Researcher: The target is a barstar (barnase inhibitor) domain-containing protein. Its sequence, possibly just one domain: MTGQRQPGWLRVTDEARPAGHPTPSVTVAGAAARTRPALFDALTDALGLPGHFGRNWDALADVLADRLDAGPLTLEVTDAGLLLADEPPGQLGTLLDVVGGVSAGAREPVCLLLRDTPQRLPDLRHRLHAVLGGGGVAVPPGGALR

Our starting design is an 85-residue minibinder: SEEADRAFDKAARKEFRKAYREADGFARQMNEEATERVLEEVLETLIDILENGDLTEAQREVLEELIEAVEEIQESLREFFEANQ

The two are predicted to dock like this:
Amino acid sequence: MTGQRQPGWLRVTDEARPAGHPTPSVTVAGAAARTRPALFDALTDALGLPGHFGRNWDALADVLADRLDAGPLTLEVTDAGLLLADEPPGQLGTLLDVVGGVSAGAREPVCLLLRDTPQRLPDLRHRLHAVLGGGGVAVPPGGALR
Amino acid sequence: SEEADRAFDKAARKEFRKAYREADGFARQMNEEATERVLEEVLETLIDILENGDLTEAQREVLEELIEAVEEIQESLREFFEANQ
């Protein structure tokens, strides 16, 4: 049986926030993050990143890891079907790799929450399966975090 | 000192994240040999530091944690490549 498991740090939903109290969250509109530069602008605003943030994937990994020193984080993307939609598919894959590596190497949990309408979710799930099925297989073990 | 331990922790986790992304990129290309090479190289480096370094207890714990994480990723990727034969 060949299948691609969804990572524990990745959640896709069309619902209102989950019941109970969510972890502290930061929200980015996917409509404001259709390209890589726009995503970095949106993350700078949402995470309060300093003006010397390097605006590359290594720099993003560093700032996310540093943010987790202050506790758990949920990065919520609304209209998530539009996230990096104007970029080649590899850019979404790289974003997932960044969050996955941060998740695997951090003591506090990080979650990427992708939210969209029921009408757009099937296309988003297809994009994610294409990226994850093509190589995004390093699913962090649940017990590796300390 | 606690400051040195925190700096060591951050540096070690940063190197781990770089290796994770590189390995995952090669795996996405279905390049099993390069994927395994990246993970083996980081694993060898971590083990070398653990065995030959003058480490505090905190620094030792970080390396042991990251070594376990690399080994779990290696297992996960072996399953991935096996499933895609």
């Amino acid at each position: 049986m060949t299948g691609q498991r969804q990572p524990g740090w990745l959640r896709v939903t069309d619902e209102a926030r989950p019941a109970g109290h969510p972890t502290p969250s930061v929200t980015v509109a996917g409509a404001a993050a259709r390209t890589r530069p726009a995503l970095f602008d949106a993350l700078t605003d949402a995470l309060g990143l300093p003006g010397h943030f390097g605006r590359n994937w290594d720099a993003l990994a560093d700032v996310l890891a540093d943010r987790l020193d202050a506790g758990p984080l949920t990065l919520e993307v609304t209209d998530a079907g539009l996230l990096l939609a104007d970029e080649p598919p590899g850019q979404l894959g790289t974003l997932l790799d960044v969050v996955g590596g941060v998740s695997a190497g951090a003591r506090e949990p990080v979650c990427l929450l992708l939210r969209d309408t029921p009408q757009r979710l099937p296309d988003l799930r297809h994009r994610l399966h294409a990226v994850l099925g093509g190589g995004g297989v390093a699913v962090p073990p649940g017990g590796a975090l300390r | 000192s606690e400051e040195a331990d925190r700096a060591f922790d951050k540096a070690a986790r940063k190197e781990f994240r770089k290796a994770y992304r590189e390995a995952d990129g090669f795996a996405r290309q279905m390049n099993e040999e390069a994927t395994e090479r990246v993970l083996e190289e980081v694993l060898e480096t971590l083990i070398d530091i653990l065995e030959n370094g003058d480490l505090t207890e905190a620094q030792r714990e970080v390396l042991e944690e990251l070594i376990e994480a690399v080994e779990e990723i290696q297992e996960s990727l072996r399953e991935f490549f096996e499933a895609n034969q």

Where does it sit?

Modeller: Mainly with its first helix against target helices bearing acidic residues, including Asp58, Asp62 and Asp97, and small ones, including Gly101 and Ala104. Target loops around Arg107 and Val137 flank the site. All structures and binding outcomes here are computed, not measured.

Researcher: Binder Arg17 forms a salt bridge with target Asp62, and binder Asp24 lies against target Asp97. True or false: R17E/D24R strengthens binding.

Modeller: False; predicted binding is essentially unchanged. Glu17 faces the like charge of Asp62, while Arg24 pairs with Asp97. A loss and a gain may cancel. We keep the starting design.

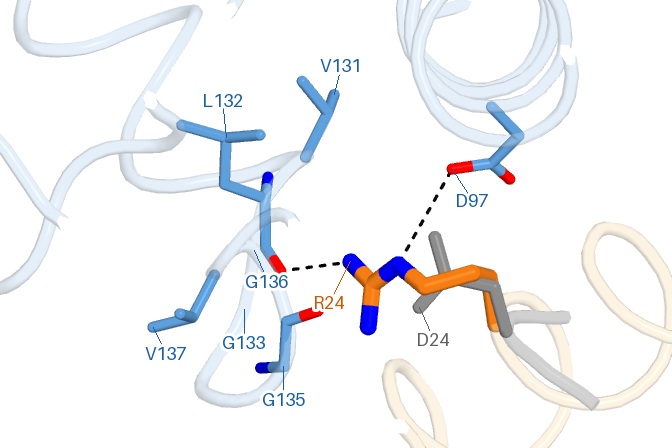
D24R near target Asp97 and Gly135, with the old side chain gray, the new one orange and target residues blue. Only one of the repeated predictions is pictured each time, with dashes for its possible hydrogen bonds; the discussion ignores those that don't recur across predictions.

Researcher: Binder Lys14 and Arg17 both pair with target Asp62. Briefly: K14L/R17L and binding?

Modeller: The prediction is a severe impairment, with no reliable placement of the binder. Removing both positive partners of Asp62 is a plausible cause.

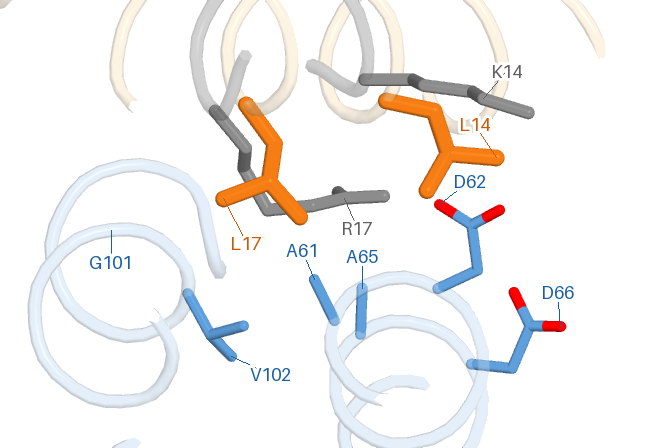
K14L and R17L beside target Asp62, Ala61 and Val102.

Researcher: Binder Arg13 hydrogen-bonds to the target's Gly105 backbone and rests against its Arg107; binder Asn84 has no steady contact. Any binding benefit from R13Q/N84H?

Modeller: None; it's a predicted liability. Gln13 keeps the hydrogen bond but leaves Arg107, and His84 stays unengaged. Arginine's long reach may help despite the like charge, though the mutations aren't separated.

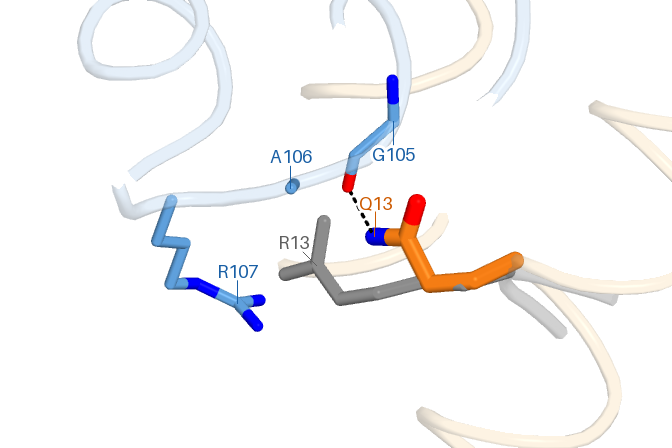
R13Q beside target Gly105 and Arg107.

Researcher: Binder Arg28 pairs with target Asp97 and hydrogen-bonds to the Gly93 backbone; binder Glu72 touches target Pro141. Is R28T/E72M an upgrade or a downgrade?

Modeller: A downgrade in predicted binding. Thr28 only grazes target Val131 and Leu132, while Met72 meets Pro140. Losing arginine's polar contacts may contribute.

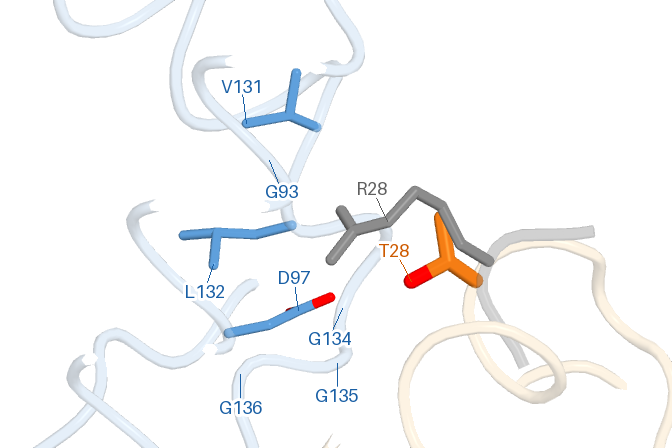
R28T near target Gly93, Asp97 and Val131.

Researcher: Binder Asn31, in a loop, has no steady contact, and Ile73, in the third helix, brushes target Ala138. Statement: N31D/I73L would impair recognition. True?

Modeller: Not true; predicted recognition improves. Neither new residue steadily touches the target, so contacts don't explain it. This mutant becomes the current lead.

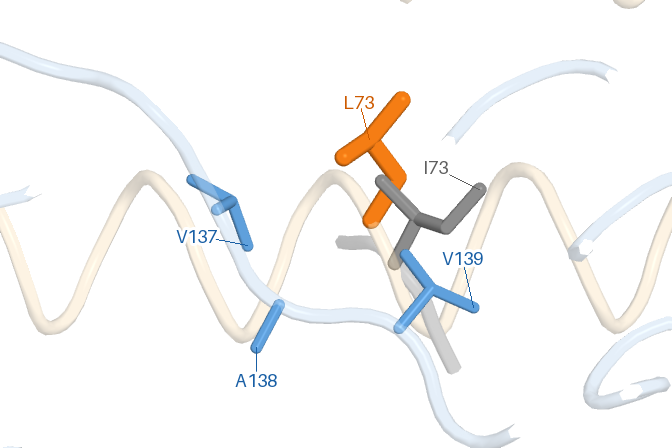
I73L near target Val137, Ala138 and Val139.

Researcher: Binder Arg17 and Arg28 pair with target Asp62 and Asp97, respectively. True or false: R17S/R28S strengthens binding.

Modeller: False; modelled binding gets much weaker, and the binder shifts. The serines reach target Gly101 and Gly134, but both salt bridges vanish. Shortening two long side chains probably removes too much contact.

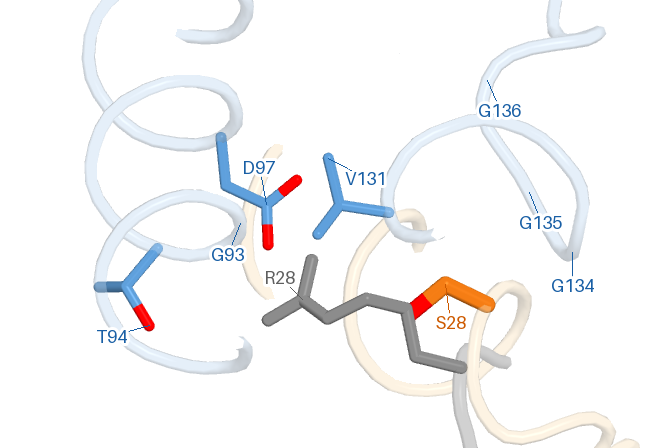
R28S near target Asp97 and Gly134.

Researcher: Binder Arg21 pairs with target Asp58 and lies against Asp97 and Val98; binder Glu72 now has no steady partner. Briefly: R21Q/E72M and binding?

Modeller: It's predicted to suffer. Gln21 keeps the packing but loses the salt bridge, the likely cost. Met72 touches target Pro140.

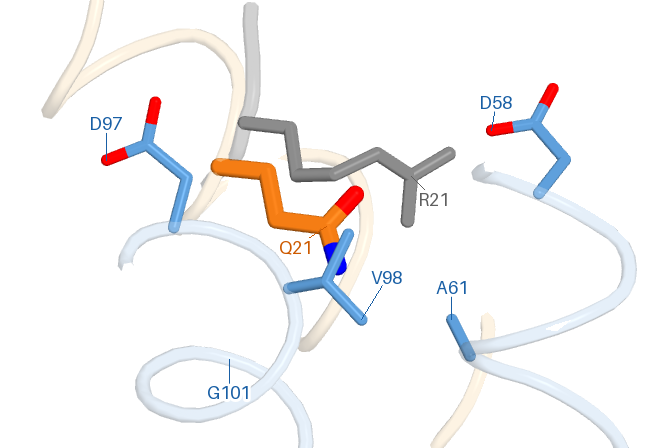
R21Q beside target Asp58, Asp97 and Val98.

Researcher: Any binding benefit from E72M alone, replacing that unengaged glutamate?

Modeller: No predicted benefit, no harm. Met72 reaches target Ala144 to little effect, which points to R21Q as the trouble in the previous mutant. The current lead stays.

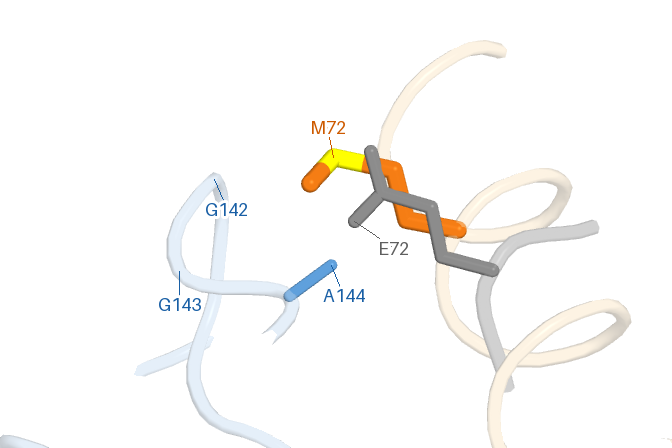
E72M near target Gly142, Gly143 and Ala144.

Researcher: Binder Met30, in a loop, skims target Gly134. Is M30S an upgrade or a downgrade?

Modeller: Neither; a sideways move in predicted binding, so it isn't kept. Ser30 loses that faint contact, which apparently contributes little.

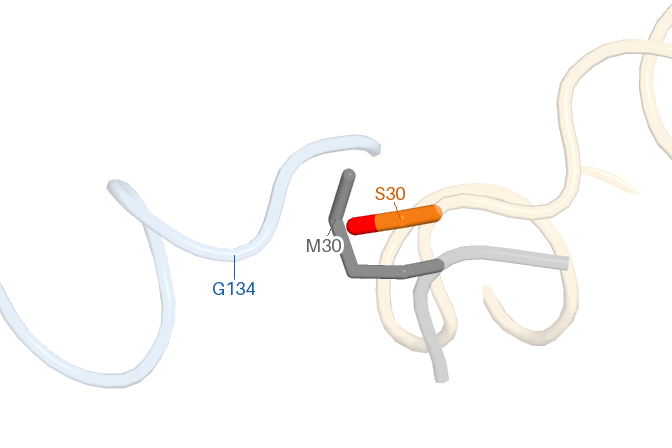
M30S near target Gly134.

Researcher: Back to binder Arg21, the partner of target Asp58. Statement: R21L would impair recognition. True?

Modeller: True; predicted recognition falls sharply, and no dependable pose emerges. Glutamine and leucine both lack the positive charge, and leucine's side chain can't even hydrogen-bond in these acidic surroundings, which may explain its greater cost.

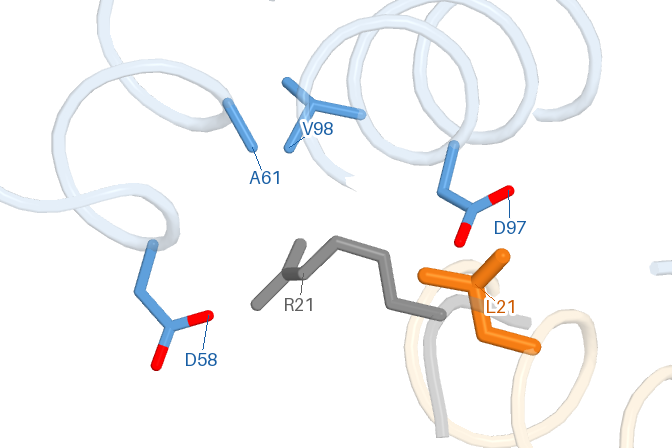
R21L beside target Asp58, Asp97 and Val98.

Researcher: Binder Tyr20 covers target Asp97, Gly100, Gly101 and Ala104, while binder Glu72 remains free. True or false: Y20L/E72N strengthens binding.

Modeller: False; expected binding is far weaker. The binder moves, Leu20 makes only glancing contacts, and Asn72 has no steady partner. Glycines leave a shallow surface that probably suits a broad, flat ring.

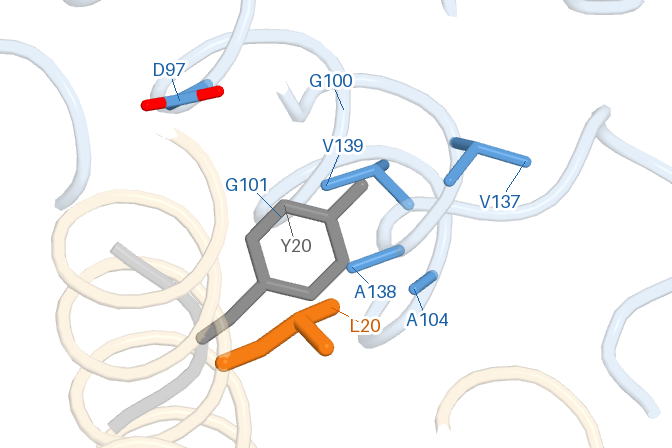
Y20L over target Gly100, Gly101 and Ala104.

Researcher: Binder Arg13 still contacts target Gly105 and Arg107. Briefly: R13L and binding?

Modeller: Heavily impaired in the prediction. Leu13 touches target Gly105 and Leu145, but the backbone hydrogen bond goes, the pose changes, and binder Asp9 loses its salt bridge to Arg107. Glutamine kept that hydrogen bond and its mutant lost less, suggesting a donor matters here.

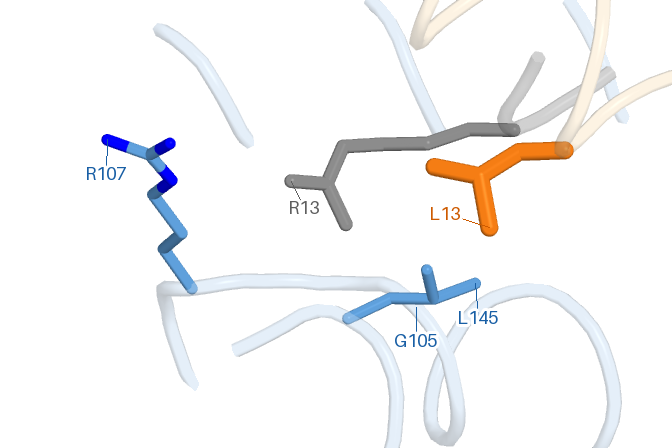
R13L near target Gly105, Arg107 and Leu145.

Researcher: Binder Glu32 and Glu64, in the second and third helices, have no steady target contacts. Any binding benefit from E32Q/E64R?

Modeller: Yes, a predicted benefit, making this the current lead. Neither replacement engages the target. A less negative binder might suit the acidic site, but contacts offer no explanation.

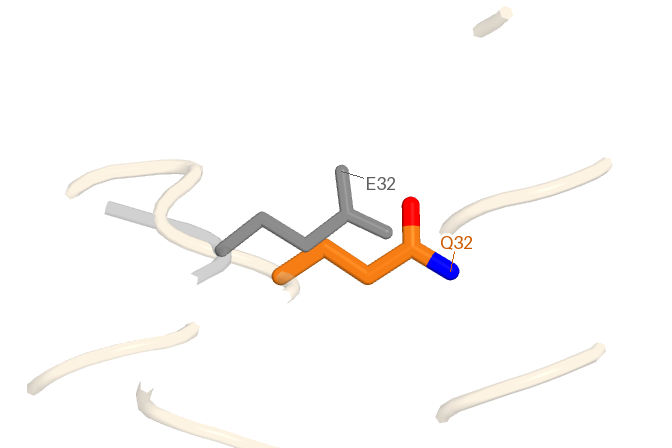
E32Q, with no target residue close enough to draw.

Researcher: Binder Tyr20 still spans the target's Gly100 and Gly101. Is Y20T an upgrade or a downgrade?

Modeller: A large predicted downgrade. Thr20 scarcely reaches target Gly101 and Ala138, and the binder shifts. This single mutation strengthens the case that the ring's coverage matters.

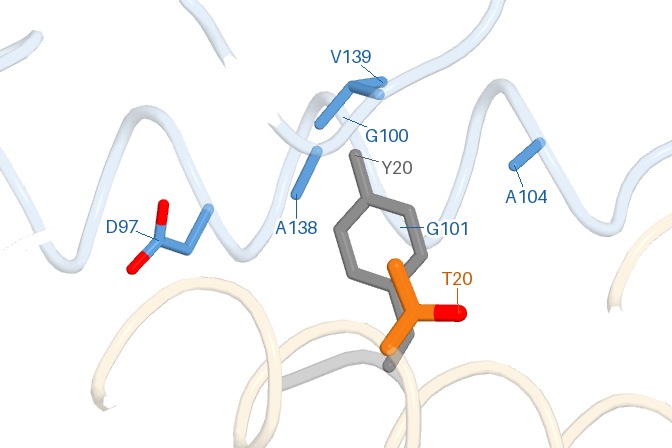
Y20T over target Asp97, Gly101 and Ala104.

Researcher: Binder Arg17 lies against target Ala61, Gly101 and Val102 while pairing with Asp62; binder Glu65 pairs with target Arg107. Statement: R17L/E65D would impair recognition. True?

Modeller: True, in the model. Leu17 keeps the packing, but both salt bridges go and the pose moves, pulling binder Tyr20 off target Asp97 and Ala104. Either mutation could be responsible.

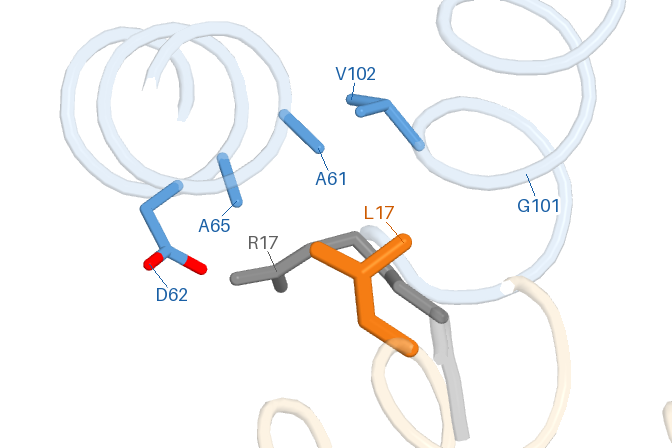
R17L beside target Ala61, Asp62 and Val102.

Researcher: Binder Ala27 lightly touches target Gly135 and Gly136. True or false: A27Y strengthens binding.

Modeller: False; predicted binding drops steeply. Tyr27 reaches target Met1, Val137 and Val139, but with the binder displaced. There is probably too little room for a ring in the original pose.

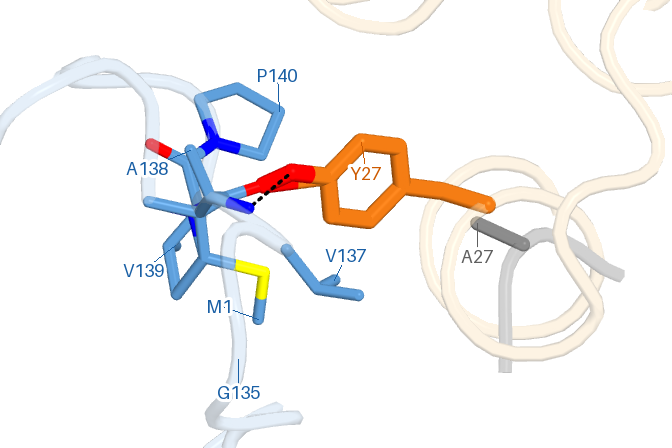
A27Y near target Met1, Val137 and Val139.

Researcher: Binder Asp24 sits against target Asp97 and hydrogen-bonds to the Val137 backbone. Briefly: D24M and binding?

Modeller: It's predicted to improve, giving a new current lead. Met24 nestles against target Asp97 and Ala138, the pose adjusts, and binder Arg28 gains a hydrogen bond to the target's Val131 backbone. Relieving charge repulsion while adding packing likely outweighs the hydrogen bond Asp24 made.

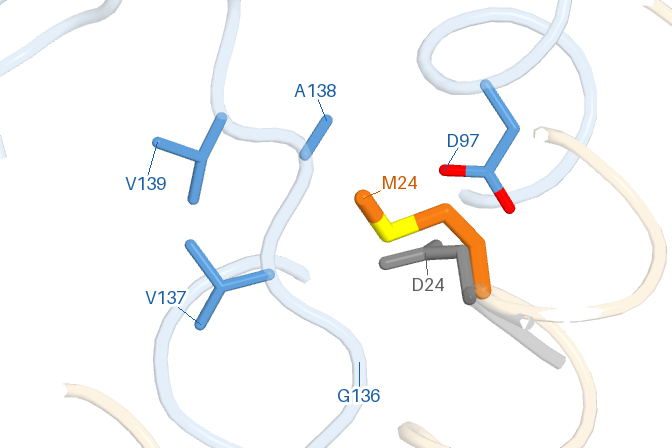
D24M beside target Asp97, Val137 and Ala138.

Researcher: Binder Arg28 now bonds to target Gly93, Val131 and Asp97. Any binding benefit from R28E?

Modeller: No benefit, no harm in the prediction, and it isn't kept. Glu28 loses those bonds and faces the like charge of Asp97, so contacts don't explain the tolerance. Arg28 seems dispensable, at least alongside Met24.

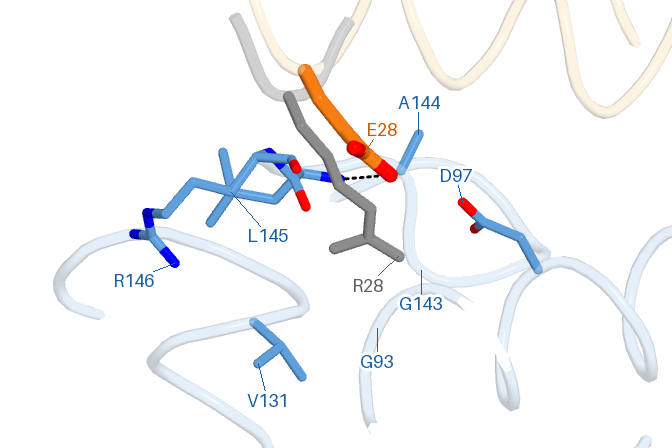
R28E near target Gly93, Asp97 and Val131.

Researcher: Binder Arg17 still pairs with target Asp62, and binder Glu72 grazes target Gly142. Is R17M/E72R an upgrade or a downgrade?

Modeller: Neither; predicted binding holds steady. Met17 spreads over target Ala65, Gly101, Val102, Gly105 and Ala106, perhaps offsetting the lost salt bridge. Binder Lys14 switches to target Asp66, and Arg72 only brushes target Ala144. The current lead stands.

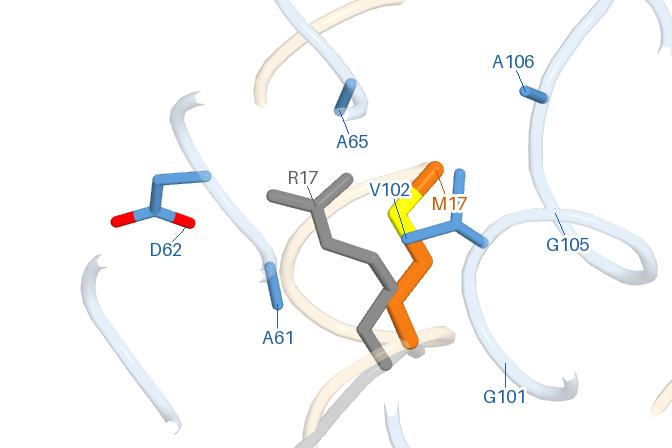
R17M near target Asp62, Ala65 and Val102.

Researcher: Which design comes out best?

Modeller: The one carrying D24M/N31D/E32Q/E64R/I73L, with a confidently modelled interface and far better predicted binding than the start: SEEADRAFDKAARKEFRKAYREAMGFARQMDQEATERVLEEVLETLIDILENGDLTEAQREVLRELIEAVEELQESLREFFEANQ

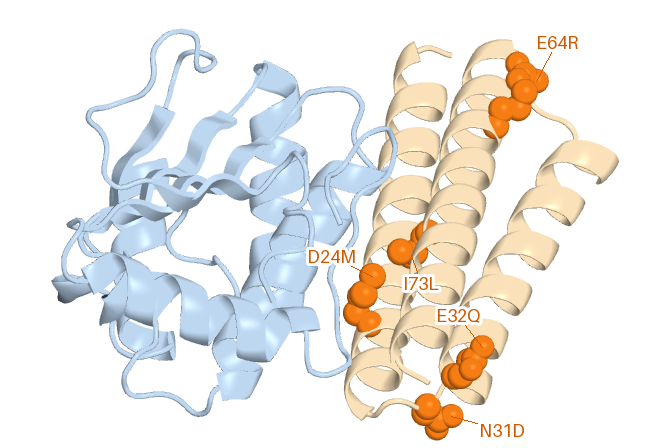
The final complex, with the target pale blue, the binder pale orange and side chains differing from the start as orange spheres.

Researcher: So what does this target want?

Modeller: The predictions favor a first helix with a broad ring, Tyr20, over the target's glycines, Arg21 paired with target Asp58, and Arg13 donating a hydrogen bond to target Gly105. Binder position 24 does better with methionine than aspartate beside target Asp97, and position 27 seems best kept small.

Binder Lys10, Lys14 and Arg17 meet the acidic patch, Phe16 covers target Ala104, and Glu65 pairs with target Arg107, though none is tested alone. Positions 17 and 28 tolerate some replacements, so not every salt bridge is essential. Changes outside the interface can help too, for unclear reasons.

The predictions argue against shrinking Tyr20, putting leucine at 13 or 21, adding a bulky ring at 27, or stripping several positive side chains from the binding face at once.